Designing a minibinder against a DUF2064 domain-containing protein

The target, a DUF2064 domain-containing protein from Micromonosporaceae, was represented by this sequence: MTRYFRCAAPSVHRRSDFLMITVETPDLTPQLRRDAYDLLRTFDVVIGATTDGGWYAFGLREPAHADALDTSADSTALTLAALRLGLRVALLPTLPAVP

The starting design was this 72-residue minibinder: MIIFKQMVIEVDGIEYLAQVIDDGENFLLTVVNIKRPEESGELSLSESEARTISDKRVEIYGRVIIEAIRSQ

Modelled complex:
């Protein structure tokens, strides 16, 4: 499941909207969503892990990097893949896994 | 600079210092090879994660950074 969220700097004439994928969970608050968007102003990748090794948030400053990153991977594998691409990665708080 | 946590992680006989810090601009998990300080890597953390991250997760992500360093 892939969704775009508007979080880009003023870039009406650029093709670089952020790519943000979230998994709905009660613990993903509006403030946490805002924190994720704010981090993408500075970092190339934002990842919010869940305690079971999954993730509840995965964001890219440059959506084209999605071609090289496997979103079916667990959160640590995604982090490693992003670091190997030389991308700047920021981690959101780790949240409980959704039952 | 504030250090919230630190630990030494050993991989293949090599010791790395992992630190969770606030460097005045960002909250970071940094890893450096103790004997070769030019060999280093980092992840940024949200403030909330930096302040609450467990020792276990510092080690987990510290090892991720080490693997990234070693694959360069």
């Amino acid at each position: 499941m892939t969704r775009y969220f508007r979080c880009a700097a003023p870039s009406v004439h650029r093709r670089s909207d952020f790519l943000m994928i979230t998994v709905e969970t009660p613990d993903l608050t509006p403030q946490l969503r805002r924190d994720a968007y704010d981090l993408l102003r500075t970092f190339d990748v934002v990842i919010g892990a869940t305690t079971d090794g999954g993730w509840y948030a995965f964001g890219l400053r440059e959506p084209a990097h999605a071609d090289a990153l496997d979103t079916s991977a667990d959160s640590t594998a995604l982090t490693l893949a992003a670091l190997r691409l030389g991308l700047r990665v920021a981690l959101l708080p780790t949240l409980p896994a959704v039952p | 600079m504030i250090i919230f946590k630190q630990m030494v992680i050993e991989v293949d006989g090599i010791e790395y210092l992992a630190q969770v810090i606030d460097d005045g601009e960002n909250f970071l998990l940094t890893v450096v090879n103790i004997k070769r300080p030019e060999e280093s890597g980092e992840l940024s953390l949200s403030e909330s994660e930096a302040r609450t991250i467990s020792d276990k997760r510092v080690e987990i992500y510290g090892r991720v950074i080490i693997e990234a360093i070693r694959s360069q």

The site combined a target helix, bearing T76, T79, L80, L83 and R84, with a strand from V89 to L91 and the loop from L92 to T94. The binder's fourth strand paired with the target strand, its first helix met the loop, and its second helix lay against the target helix. All structures and binding outcomes here came from computation, with nothing measured.

The first candidate carried L43M, in the binder's fourth strand, where leucine rested against target T79, L83 and V89. With L43M, the predicted association seemed to deteriorate relative to the start. No reliable pose emerged, so we can only suppose that flexible methionine filled this space less well.

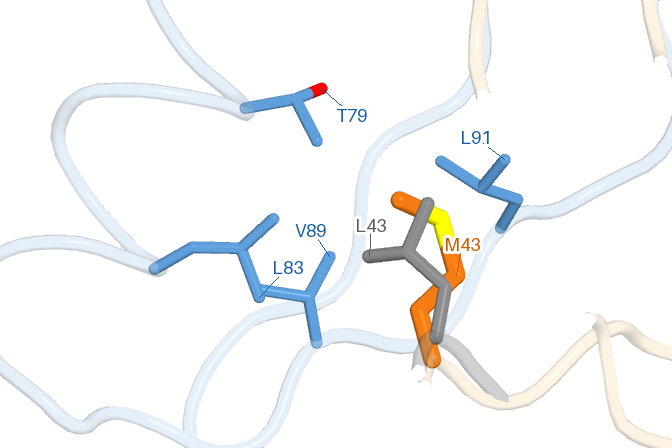
Binder mutation L43M, with the old side chain in gray, the new one in orange, and target T79, L83, V89 and L91 in blue. Each close-up shows one of several predicted models, with close polar atoms joined by dashes; the text follows the consensus of the predictions, so the two can differ.

Next came Y61M, on the binder's second helix, where tyrosine touched target T76, T79 and L91. Predicted binding held roughly steady, and the start remained the running best. Methionine kept T79 and L91 but lost T76, while binder R57 stopped packing against target T94. A sizeable nonpolar chain could apparently stand in for the ring.

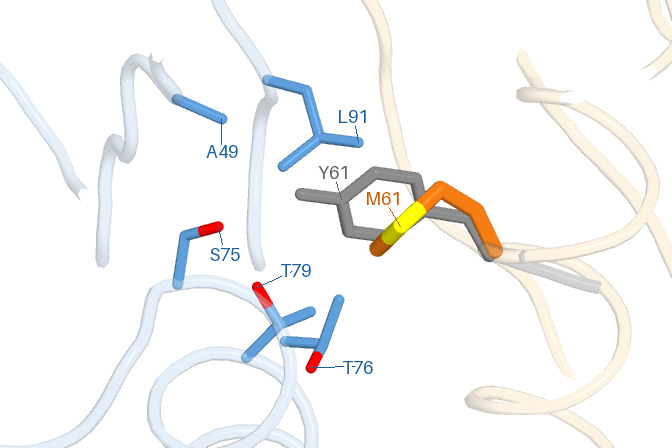
Y61M beside target A49, S75, T76, T79 and L91.

On the same helix, E67L replaced a glutamate that leaned on target L80 and formed a salt bridge with R84. This candidate was predicted to underperform the running best by a wide margin. Leucine could not make that bridge, but without a trustworthy pose the cause stayed open.

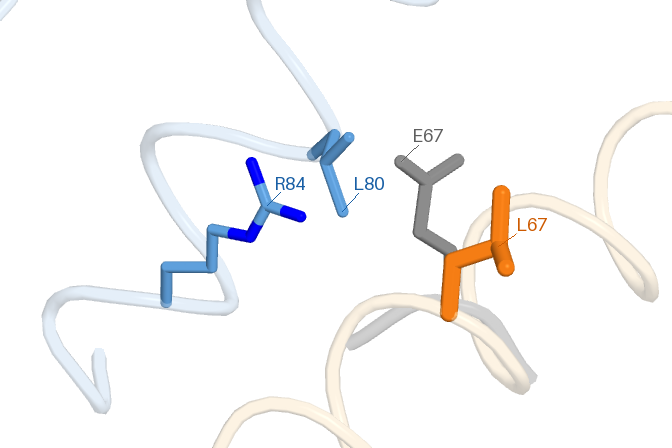
E67L, overlaid on the earlier design's pose, with target L80 and R84.

Y61S put a small polar residue where the binder's tyrosine had met target T76, T79 and L91. The modelled association appeared to weaken, and the binder's placement became uncertain. Serine was probably too small to cover that surface.

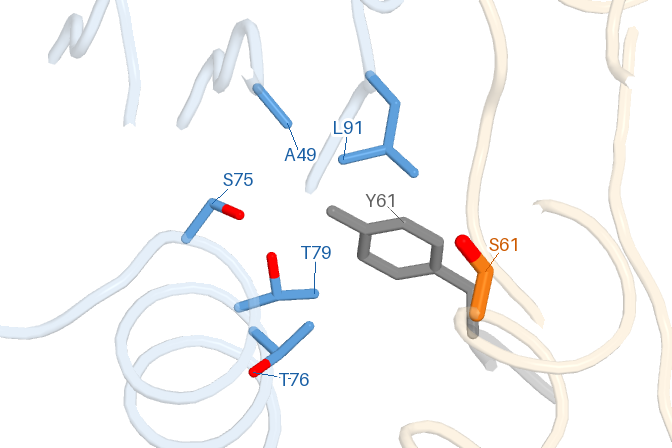
Y61S near target A49, S75, T76, T79 and L91.

Y61R exchanged the same tyrosine for a long, charged side chain. With this mutation, predicted binding weakened sharply. There was no dependable structure to inspect, but a charge may have been costly beside the nonpolar target L91.

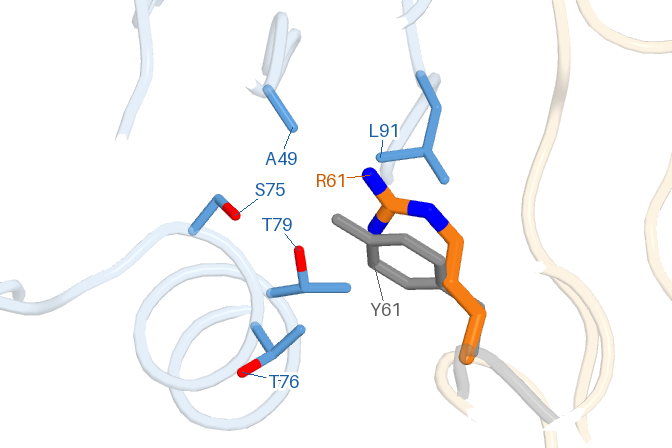
Y61R, overlaid on the earlier design's pose, with target A49, S75, T76, T79 and L91.

A68I enlarged an alanine on the binder's second helix that sat against target L83. In the prediction, this candidate fell short of the running best and had no clear binding position. The branched side chain may have crowded the meeting of the two helices.

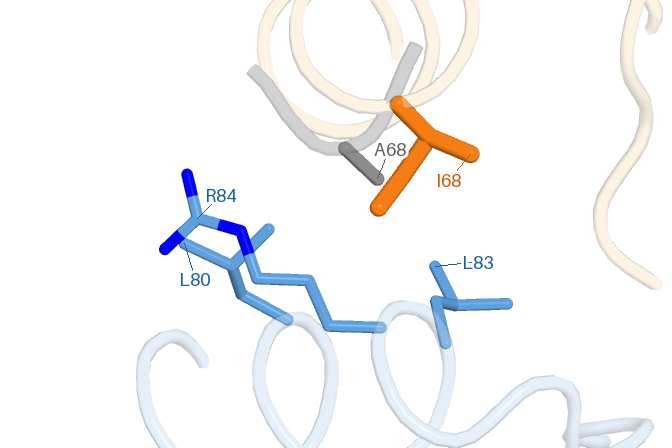
A68I facing target L80, L83 and R84.

E49I takes us to the binder's first helix. There the glutamate touched target L92 and P93 and made hydrogen bonds to T94, including one to its backbone. With E49I, the computed association seemed to deteriorate, leaving no reliable pose. Isoleucine presumably gave up those bonds without offering enough in return.

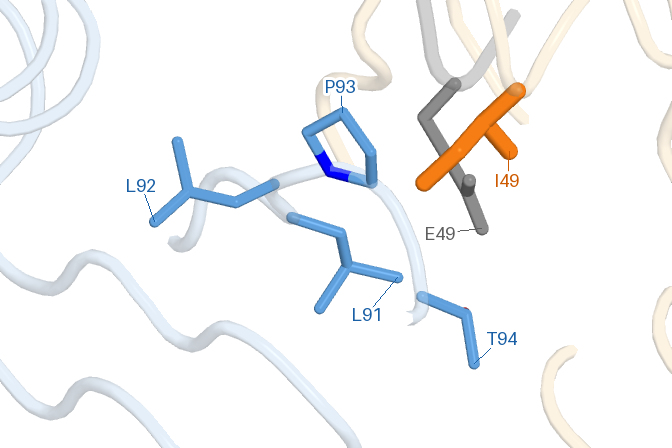
E49I alongside target L91, L92, P93 and T94.

E67K reversed the charge of the binder glutamate that touched target L80 and paired with R84. Predicted binding weakened greatly, and the complex could not be modelled with confidence. Repulsion from R84 was a tempting explanation, but this result did not establish it.

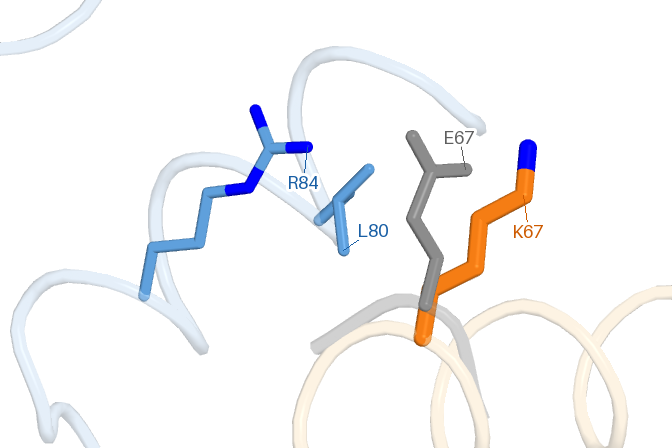
E67K opposite target L80 and R84.

Y61W placed a larger ring system where the binder's tyrosine contacted target T76, T79 and L91. This candidate was predicted to outperform the running best by a wide margin, and it took over that role. Tryptophan kept those neighbors and also reached target A49 and S75, although binder R57 lost its hydrogen bond to target T94. The broader packing probably outweighed that loss. Taken with methionine, serine and arginine, this suggested that the position rewarded a large, uncharged surface.

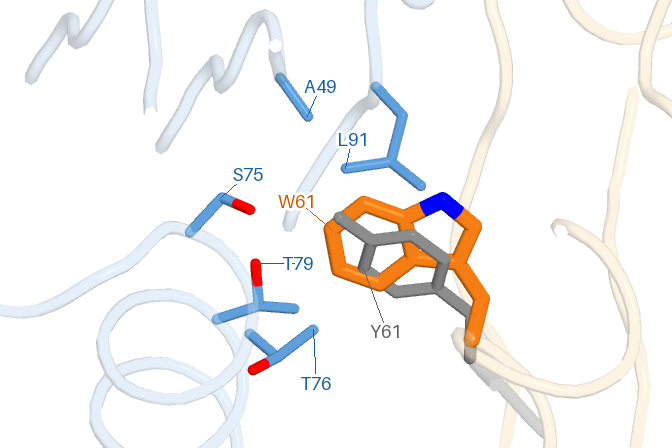
Y61W among target A49, S75, T76, T79 and L91.

With W61 carried forward, S44Q changed the binder's fourth strand. The serine touched target F43 and A90, and its backbone hydrogen-bonded to those of V89 and L91. The predicted association seemed to deteriorate severely. Yet glutamine retained all these interactions, so the contacts did not explain the result.

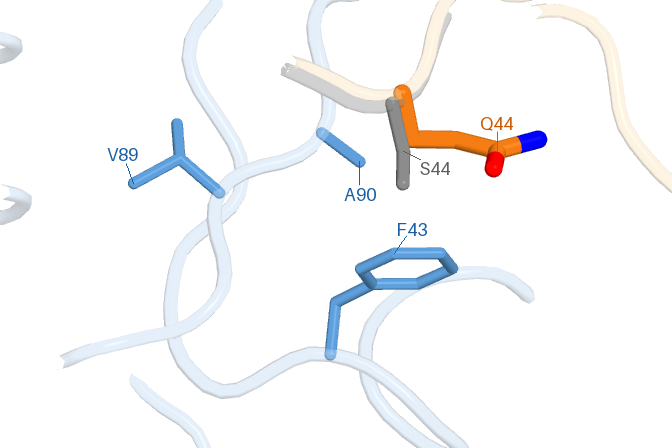
S44Q next to target F43, V89 and A90.

I60Y altered a residue on the binder's second helix that only grazed target T76. With I60Y, computed binding weakened greatly. Tyrosine made a hydrogen bond to T76, binder N26 reached target F43, and binder R57 regained its bond to target T94. However, binder E49 lost its bonds to T94, and binder W61 lost touch with target S75. The bulkier residue may have shifted the interface into a poorer fit.

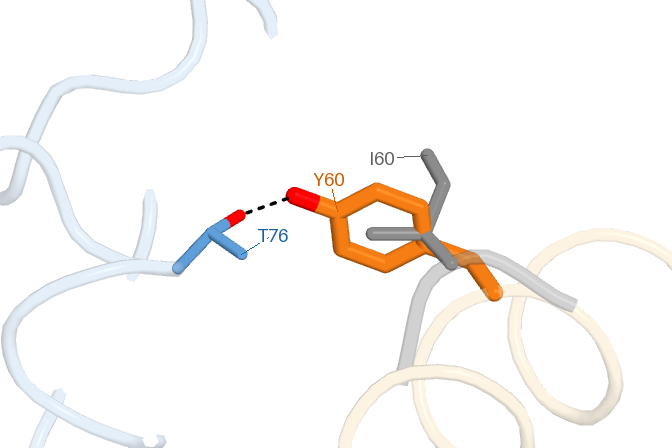
I60Y with target T76.

One helical turn along, V64M replaced a binder valine nestled among target T76, T79 and L80. This candidate trailed far behind the running best in predicted binding and gave no convincing pose. Methionine was perhaps too long for a space that suited compact valine.

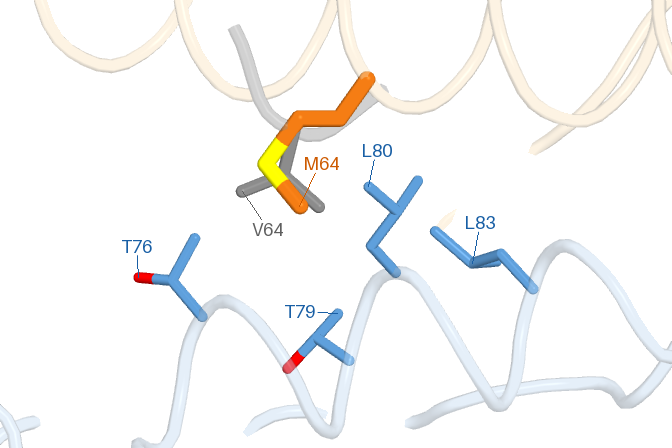
V64M against target T76, T79, L80 and L83.

E49F put an aromatic ring in place of the binder glutamate that touched target L92 and P93 and hydrogen-bonded to T94. The predicted association seemed to improve greatly, and this candidate became the running best. Phenylalanine gave up the hydrogen bonds, kept L92 and P93, and added target L91, while binder S46 gained contact with L92. A flat ring may have covered this nonpolar stretch in a way that isoleucine could not, though isoleucine had been tried without W61.

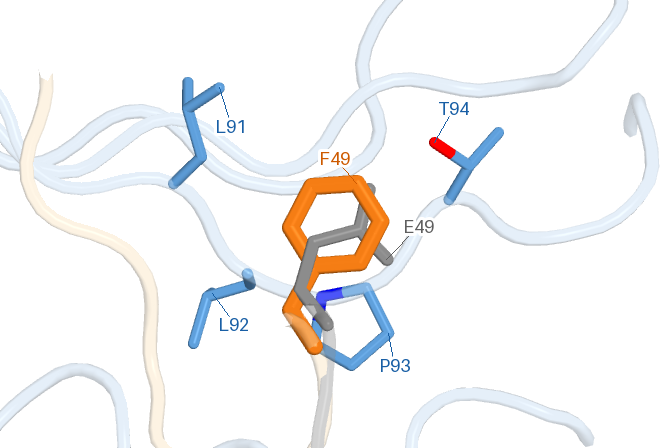
E49F beside target L91, L92, P93 and T94.

On the binder now carrying F49 and W61, L43D replaced a leucine that contacted target T79, L83, V89 and, in this design, L91. Predicted binding weakened sharply, with no dependable pose. Burying a carboxylate among these mostly nonpolar neighbors would likely have cost both hydration and packing.

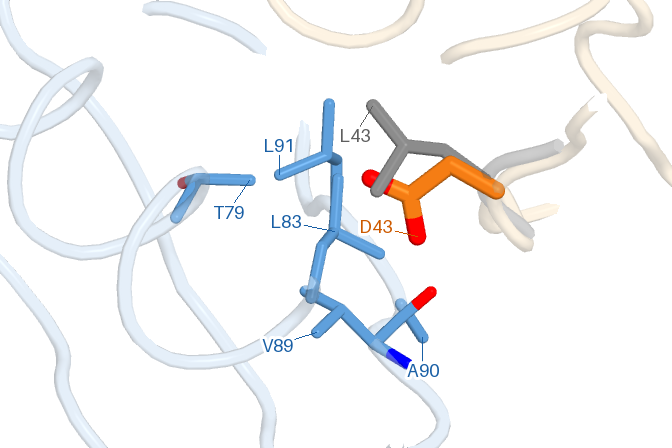
L43D, overlaid on the earlier design's pose, with target T79, L83, V89, A90 and L91.

E67R again changed the binder glutamate that lay on target L80 and bridged to R84. This candidate roughly matched the running best in predicted binding and was not carried forward. Arginine kept the L80 contact without the salt bridge, so the bridge appeared dispensable here. The contacts did not reveal why leucine and lysine had fared so differently, and both had been tried before F49 and W61 were present.

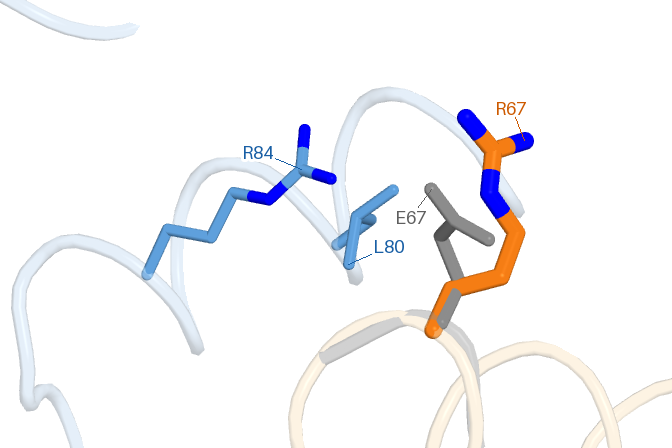
E67R near target L80 and R84.

L43Y introduced a ring where the binder's leucine met target T79, L83, V89 and L91. With L43Y, the modelled association seemed to deteriorate. Tyrosine kept the same neighbors, but binder S46 lost its contact with target L92. Alongside methionine and aspartate, this suggested that the position needed leucine's shape as well as its nonpolar character.

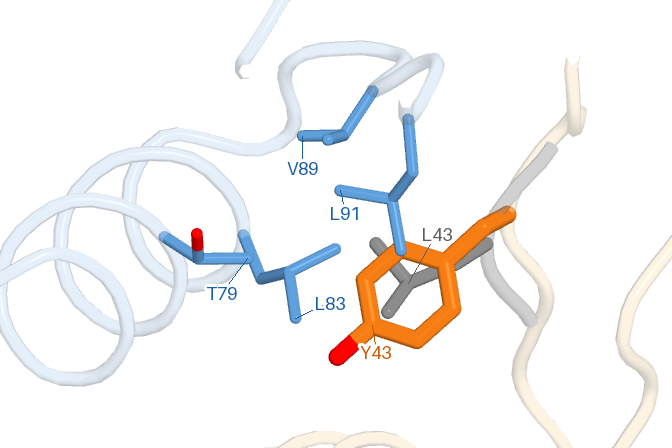
L43Y among target T79, L83, V89 and L91.

The best design overall was E49F/Y61W, with a confidently modelled interface and far better predicted binding than the start. Its sequence was: MIIFKQMVIEVDGIEYLAQVIDDGENFLLTVVNIKRPEESGELSLSESFARTISDKRVEIWGRVIIEAIRSQ

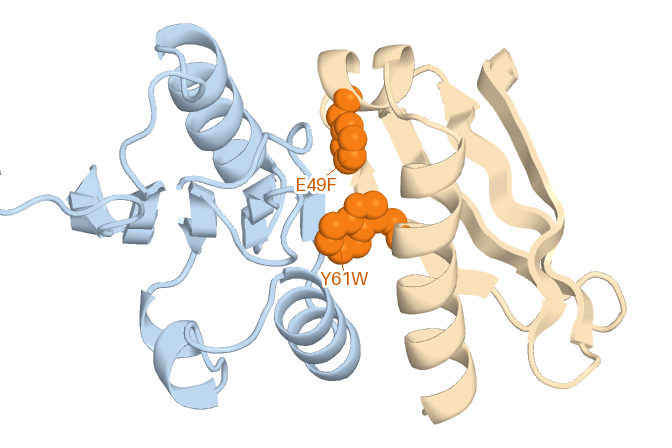
The whole final complex, with the target in pale blue, the binder in pale orange, and binder F49 and W61 as orange spheres.

So what did this target want from a binder? The predictions favored broad aromatic side chains at two binder positions: tryptophan at 61, reaching from the target helix to target A49 and L91, and phenylalanine at 49, over target L91, L92 and P93. They favored keeping the binder's nonpolar L43, V64 and A68 against the target helix, along with S44 in the paired strand and I60 at the margin. Binder position 67 suited glutamate, or arginine once both aromatics were present.

The predictions argued against charge at binder positions 43 and 61, serine at 61, isoleucine at 49, and leucine or lysine at 67. They also disfavored the longer or bulkier replacements tried at 43, 44, 60, 64 and 68, so extra size was expected to help only where the target apparently had a surface ready to receive it.